Side-chain replacements in a minibinder against a DUF2059 domain-containing protein

The target is a DUF2059 domain-containing protein from Gammaproteobacteria.

Target sequence: MEIMRNILAITLIGVFSQASMAQNQEVTEALQEIASIVISINHFPSDENKTVLERISGNNNLPQGVRLIASSVSDIQHSPNEQGKQVMSQIQAAPGAPDAIKSLATIIASFNHTASDEEKASLAQLFQLP

Starting minibinder sequence: SDERKEAIRKIKEQLEELLESLKKNKDNPIVRFFFAFDVANLIKALEELGVDKSIYEDAKEKYKDGLSDSEVDEGIGDLEEVIEKLAKLL

All structures and binding effects described here are computed, and are best read as plausible estimates rather than measurements.

1. The modeled complex suggests that p.Phe35His loosens binding relative to its parent, the starting design. In the binder's second helix, Phe35 rests against target Pro63. The smaller, more polar histidine only grazes that proline, and binder Asp38 loses its own contact with it, so the cost may extend beyond the replaced side chain. The starting design remains the parent.

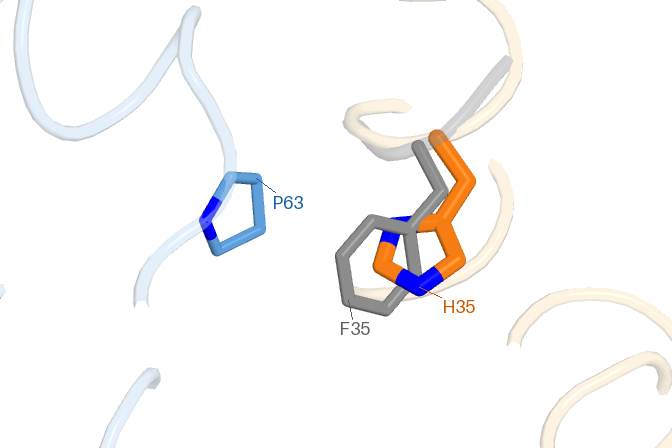
The p.Phe35His site beside target Pro63, with the parent laid onto the new pose, the old side chain in gray, the new in orange and target residues in blue. These views use one predicted model apiece and draw its polar contacts as dashes; a bond that most other predictions lack is treated as absent in the text.

2. Introduced into the parent, p.Phe34Tyr is predicted to weaken binding. Binder Phe34, in the second helix, occupies a largely nonpolar pocket formed by target Leu31, Pro63, Gly65, Val66, Ile69 and Ile101. Tyrosine touches the same residues, so the contacts alone do not explain the loss. Burying its hydroxyl without a hydrogen-bond partner is a plausible cost.

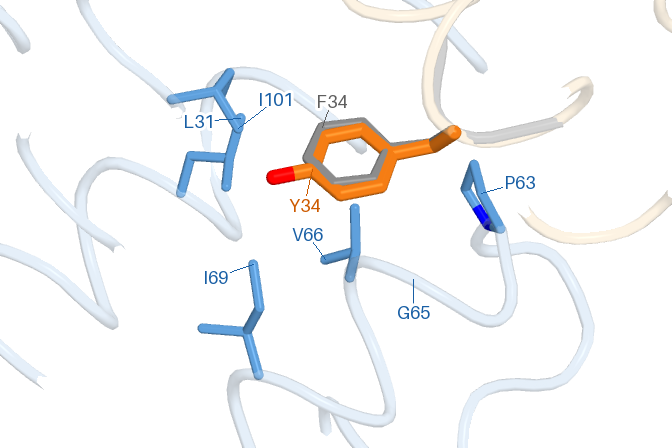
The p.Phe34Tyr site among target Leu31, Pro63, Val66, Ile69 and Ile101, with the parent laid onto the new pose.

3. With p.Asp38Asn, the prediction is a far worse binder. Asp38 lies one helical turn beyond binder Phe34 and contacts target Phe16 and Pro63, whereas the variant cannot be placed reliably on the target. Asparagine keeps roughly the same shape, which suggests that the carboxylate's charge or its ability to accept hydrogen bonds matters.

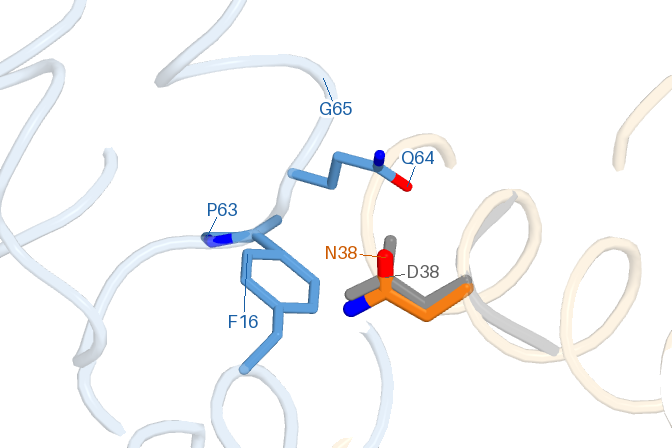
The p.Asp38Asn variant laid onto the parent's pose, near target Phe16, Pro63, Gln64 and Gly65.

4. The binder is altered by p.Phe33Asn/p.Phe35Leu, and its predicted grip loosens greatly. In the parent's second helix, Phe33 lies against target Ala94, Gly96, Ala97 and Pro98, while Phe35 meets target Pro63. No dependable binding arrangement emerges without the two rings. A small amide probably covers the Phe33 patch poorly, although this design does not separate the two replacements.

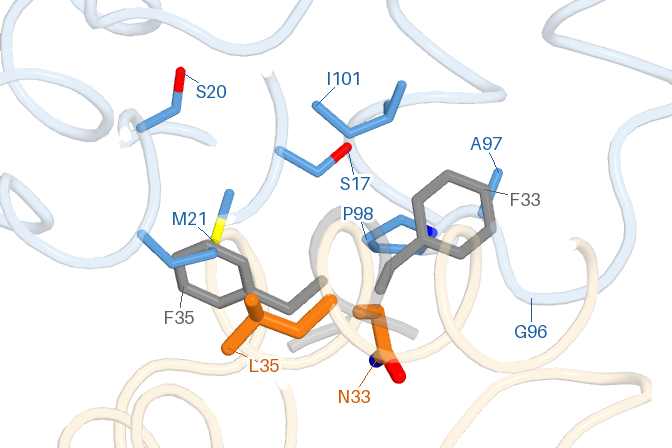
The p.Phe33Asn/p.Phe35Leu sites with target Ser20, Met21, Gly96, Ala97 and Pro98.

5. Modeling suggests that p.Val31Glu/p.Ser68Leu tightens binding compared with the parent. Binder Val31, in the second helix, touches target Asn24 and Val27, and glutamate retains the Val27 contact. In a binder loop, Ser68 has no consistent partner, but leucine reaches target Pro95. Nonpolar packing against the proline ring could account for the gain, though neither replacement is tested alone. Both are carried forward in the new parent.

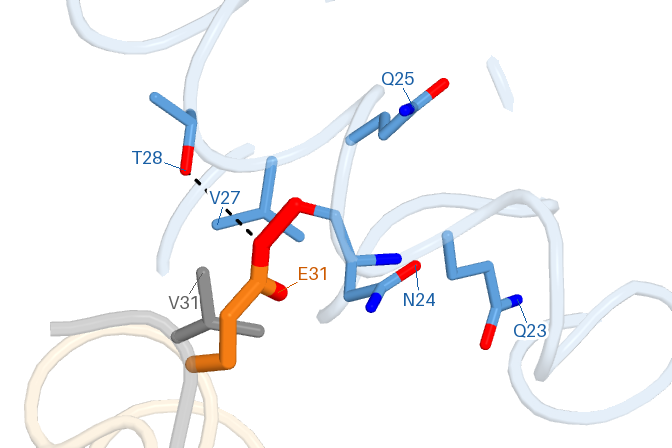
The p.Val31Glu site near target Asn24, Val27 and Thr28.

6. Built into this parent, p.Leu68Phe is expected to loosen binding. The binder's loop leucine contacts target Pro95, and phenylalanine touches both Pro95 and Gly96. Wider contact thus brings no predicted benefit, perhaps because a rigid aromatic ring fits this target loop less comfortably than a branched aliphatic chain. Leucine is retained.

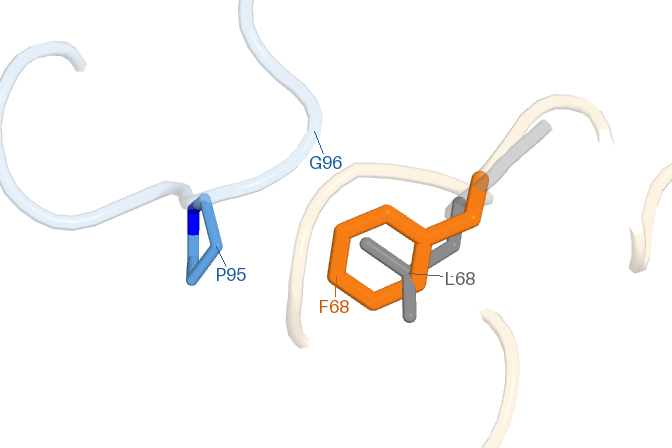
The p.Leu68Phe site beside target Pro95 and Gly96.

7. For p.Leu18Phe/p.Leu49Lys, the computed result is a worse binder. Neither Leu18 in the binder's first helix nor Leu49 in its second steadily contacts the target in the parent. The new phenylalanine reaches target Ala19, while the lysine finds no partner. The binder also shifts, bringing its Asn41 against target Leu8 and taking its Asp38 off target Gln64. That rearrangement may outweigh the added packing.

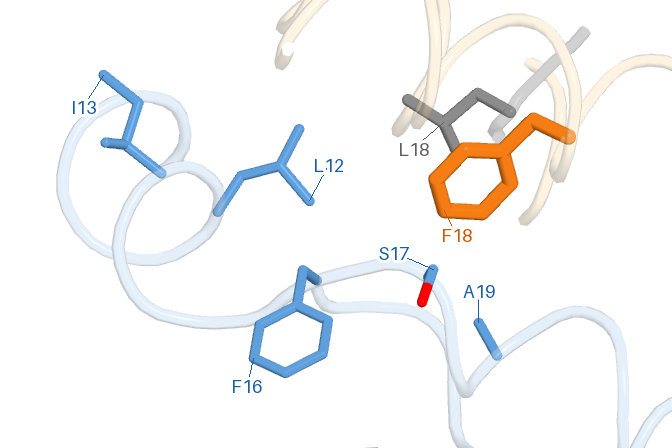
The p.Leu18Phe site with target Leu12, Ile13, Phe16, Ser17 and Ala19.

8. The parent is altered by p.Ala7Leu/p.Asn28Phe/p.Phe35Asn, and its modeled hold on the target tightens. Two binder positions that lacked steady contacts acquire them: Leu7 in the first helix meets target Leu8, and Phe28 in a loop lies against target Asn24. Binder Asn35 gives up the old ring's contact with target Pro63. The pose shifts, and binder Asn41 gains a hydrogen bond to target Gln90. A ring at position 35 appears dispensable in this setting, but the gain cannot be assigned to one replacement. All three pass into the new parent.

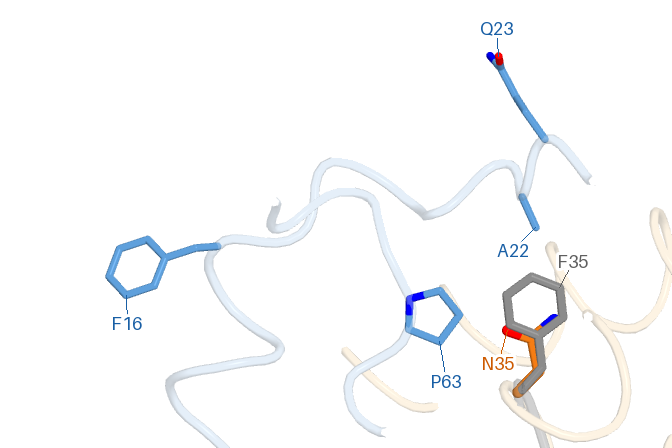
The p.Phe35Asn site with target Phe16, Ala22, Gln23 and Pro63.

9. The model indicates that p.Phe33Leu/p.Asn41Ile binds far more weakly than the parent. Binder Phe33 now spans target Ile91, Ala94, Gly96, Ala97, Pro98 and Ile101, and Asn41, further along the same helix, hydrogen-bonds to target Gln90. The variant has no trustworthy placement. Leucine offers less surface than the ring and an isoleucine side chain cannot hydrogen-bond, so either loss could contribute.

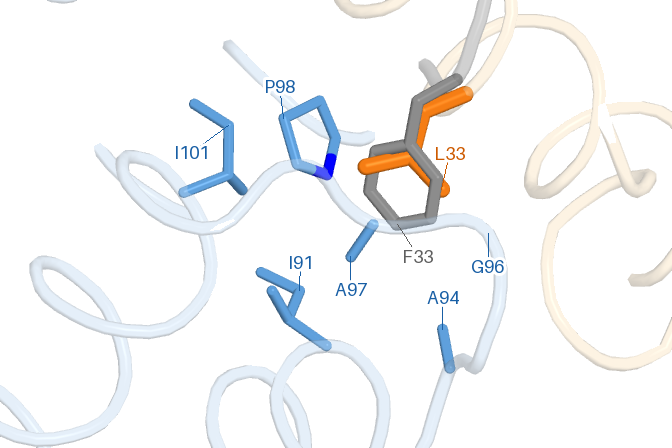
The p.Phe33Leu site among target Ile91, Ala94, Pro98 and Ile101.

10. Placed in the parent, p.Lys24Gln weakens predicted binding. Lys24, in the binder's first helix, makes no lasting target contact, and glutamine merely brushes target Ser20. These contacts do not explain the decline, although removing a positive charge could alter longer-range electrostatics.

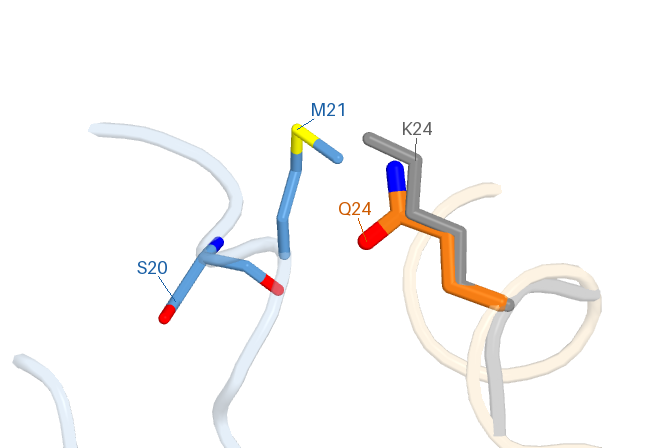
The p.Lys24Gln site near target Ser20 and Met21.

11. With p.Phe33Trp/p.Asp38Arg, a much poorer binder is predicted. In the parent, binder Phe33 covers the target patch around Ile91 and Pro98, while binder Asp38 rests against target Gln64 and hydrogen-bonds to the backbone of Gln64 and Gly65. The variant docks differently: its Trp33 contacts target Pro63, Gly65, Val66, Ile69 and Ile101, much of the pocket that housed binder Phe34, and its Arg38 meets target Gly96. The added bulk, the reversed charge or both seem incompatible with the earlier arrangement.

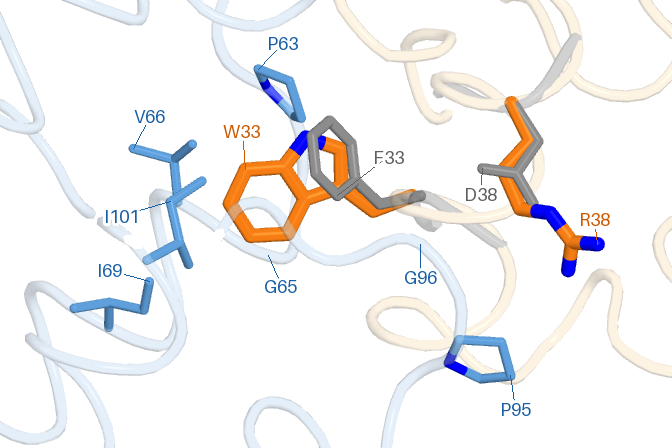
The p.Phe33Trp/p.Asp38Arg sites with target Pro63, Val66, Ile69, Gly96 and Ile101, with the parent laid onto the new pose.

12. The binder receives p.Asp38Lys, and its computed grip slackens sharply. The aspartate's hydrogen bonds to the target backbone at Gln64 and Gly65 give way to a complex with no well-defined geometry. A carboxylate can accept hydrogen bonds from backbone NH groups, whereas lysine's ammonium group cannot, which probably explains much of the loss.

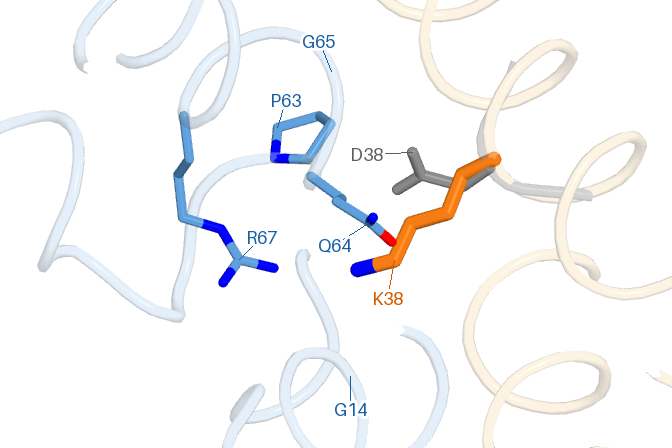
The p.Asp38Lys variant laid onto the parent's pose, near target Pro63, Gln64, Gly65 and Arg67.

13. Modeling suggests that p.Asp38Val/p.Lys44Pro greatly loosens binding relative to the parent. Valine removes the binder carboxylate that engages target Gln64 and Gly65. Binder Lys44 only skims target Gln90, but proline in its place could distort the second helix, which carries most of the interface. The variant's position on the target is uncertain, and the two effects cannot be separated.

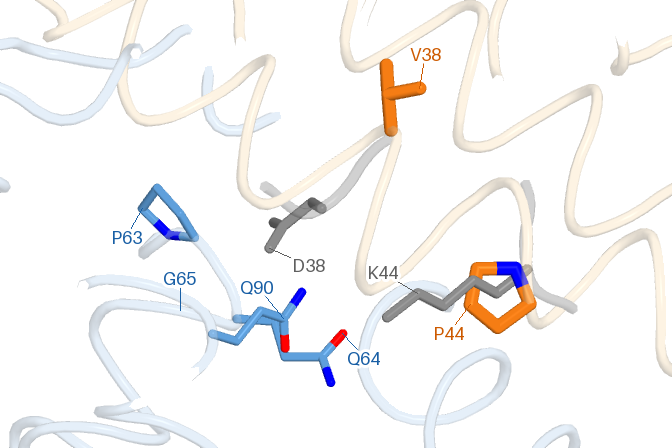
The p.Asp38Val/p.Lys44Pro variant laid onto the parent's pose, with target Pro63, Gln64, Gly65 and Gln90.

14. Engineered into the parent, p.Gly66Ser is predicted to weaken binding severely. At this binder loop position, glycine and serine alike make only glancing contact with target Ala94 and Gly96. Elsewhere, binder Glu17 gains contact with target Ser17, and binder Asn41 loses its hydrogen bond to target Gln90. The local contacts do not account for so large an effect; glycine may permit a loop conformation or close approach that serine hinders.

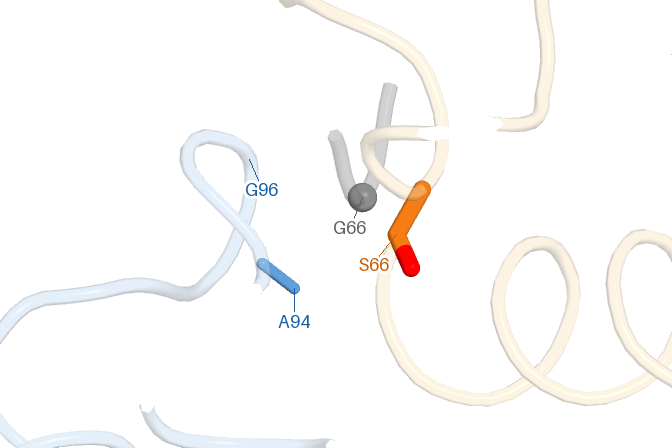
The p.Gly66Ser site beside target Ala94 and Gly96.

15. For p.Glu17Arg/p.Phe34Tyr/p.Leu42Arg, the prediction is a far worse binder. In the parent, first-helix Glu17 touches target Ala19, Phe34 fills the pocket around target Val66, and second-helix Leu42 has no stable target partner. The variant yields no credible complex. The tyrosine is already unfavorable alone in design 2, and the arginines may add to that cost, although the parent differs here.

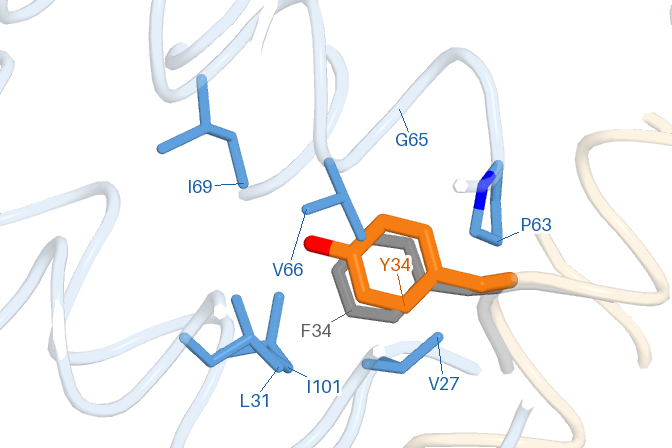
The p.Phe34Tyr site with target Val27, Leu31, Val66, Ile69 and Ile101.

16. The parent is modified by p.Phe34Tyr/p.Glu48Asp, and its expected hold becomes much looser. Along the binder's second helix, Phe34 sits in the nonpolar pocket and Glu48 lies against target Ile7. The model cannot settle on a placement for the variant. A hydroxyl in the pocket is again a likely liability, and the shorter aspartate may also fail to reach the target's isoleucine.

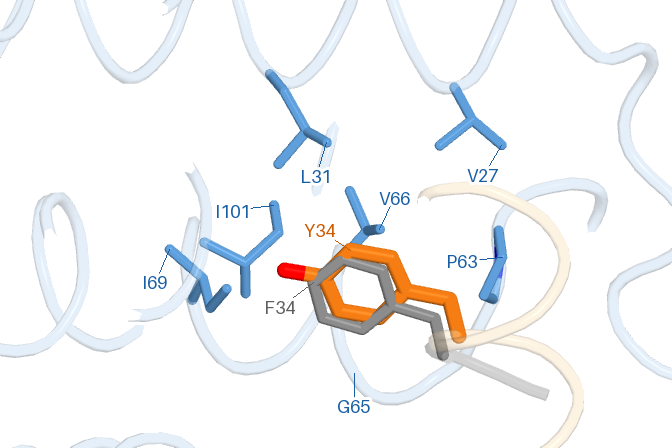
The p.Phe34Tyr site among target Leu31, Pro63, Gly65, Val66 and Ile69.

17. The modeled complex suggests that p.Leu7Phe/p.Phe37Val/p.Glu48Ile binds less tightly than the parent. Binder position 7 exchanges target Leu8 for Thr11, and position 48 exchanges target Ile7 for Ile10. In the second helix, binder Phe37 contacts target Gly65, Gln90 and Ile91, none of which valine holds. As the pose shifts, binder Glu31 gains a hydrogen bond to target Thr28, but binder Phe33 leaves target Ile91, and the hydrogen bonds from binder Asp38 to target Gly65 and from binder Asn41 to target Gln90 disappear. The Phe37 ring may brace these neighbors, though its role is not isolated.

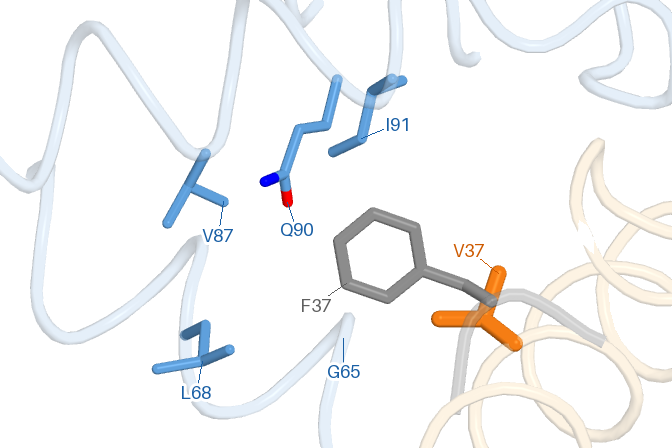
The p.Phe37Val site with target Gly65, Leu68, Val87, Gln90 and Ile91.

18. Introduced into the parent, p.Gln14Asn is predicted to tighten binding. Gln14, in the binder's first helix, lies against target Gly14 and Val15. Asparagine keeps the Val15 contact and adds a hydrogen bond to that residue's backbone. Shortening the side chain by one methylene apparently positions the amide better for this interaction. This design becomes the parent.

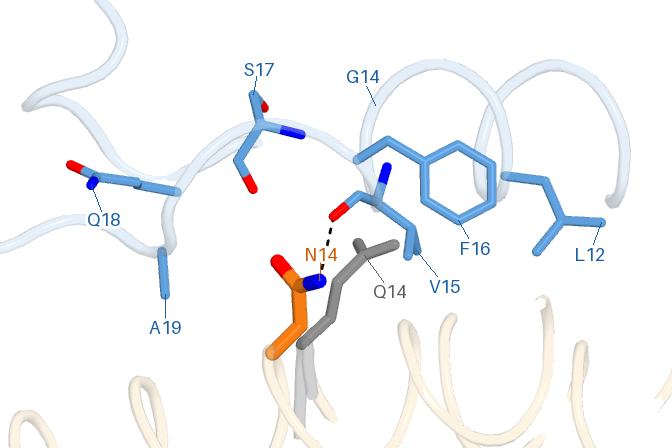
The p.Gln14Asn site near target Gly14, Val15 and Phe16.

19. With p.Asn14Phe/p.Phe34Leu/p.Leu68Tyr, the computed result is a much weaker binder. In the parent, Asn14 hydrogen-bonds to the backbone of target Val15, Phe34 fills the nonpolar pocket, and Leu68 rests on target Pro95. The variant has no reliable docking geometry, and each replacement could contribute. Phenylalanine cannot supply the side-chain hydrogen bond, leucine may underfill the pocket, and tyrosine resembles the ring disfavored in design 6. The parent is kept.

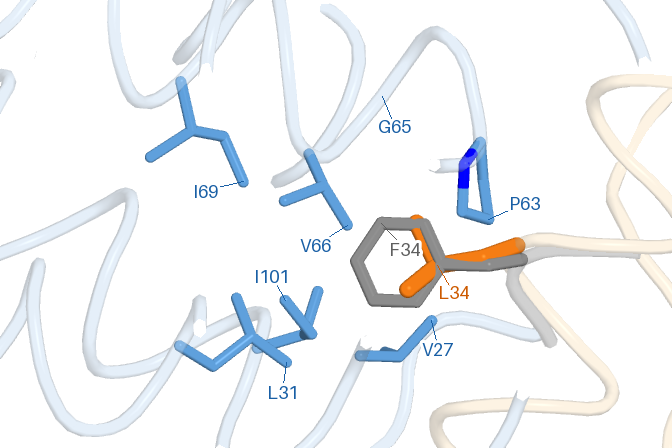
The p.Phe34Leu site among target Leu31, Pro63, Val66, Ile69 and Ile101.

The best design overall is design 18, which carries p.Ala7Leu/p.Gln14Asn/p.Asn28Phe/p.Val31Glu/p.Phe35Asn/p.Ser68Leu. It is predicted to bind far better than the starting design, and its interface is modeled with confidence.

Final minibinder sequence: SDERKELIRKIKENLEELLESLKKNKDFPIERFFNAFDVANLIKALEELGVDKSIYEDAKEKYKDGLLDSEVDEGIGDLEEVIEKLAKLL

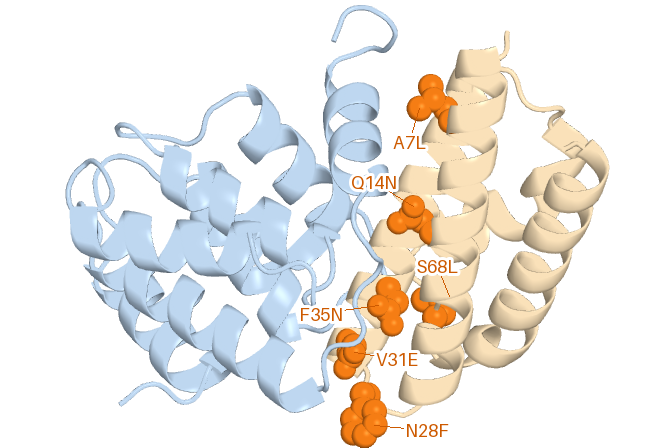
The whole final complex, with the target in pale blue, the binder in pale orange and the side chains that differ from the start as orange spheres.

Against this target, the predictions favor an interface centered on phenylalanines in the binder's second helix. Phe34 fills the pocket lined by target Leu31, Pro63, Val66, Ile69 and Ile101, Phe33 covers the target surface around Ile91 and Pro98, and Phe37 meets target Gly65, Gln90 and Ile91. The evidence is most direct for Phe34, since the other two are replaced only in combinations. Beside these rings, the models favor aspartate at binder position 38, bonded to the target backbone at Gln64 and Gly65, and retain an amide at position 41 facing target Gln90.

Around this core, the predictions favor a short amide at binder position 14 for the backbone of target Val15, glycine at binder position 66, and leucine at binder position 68 against target Pro95. These last two lie close to the backbone hydrogen bond between binder Asp65 and target Gly96. Binder Leu7, Phe28, Glu31 and Asn35 are supported only as members of favorable combinations. The changes the models most clearly disfavor are removing the carboxylate at binder position 38 and putting even a small serine at 66, followed by a hydroxyl on the ring at 34 and an aromatic side chain at 68.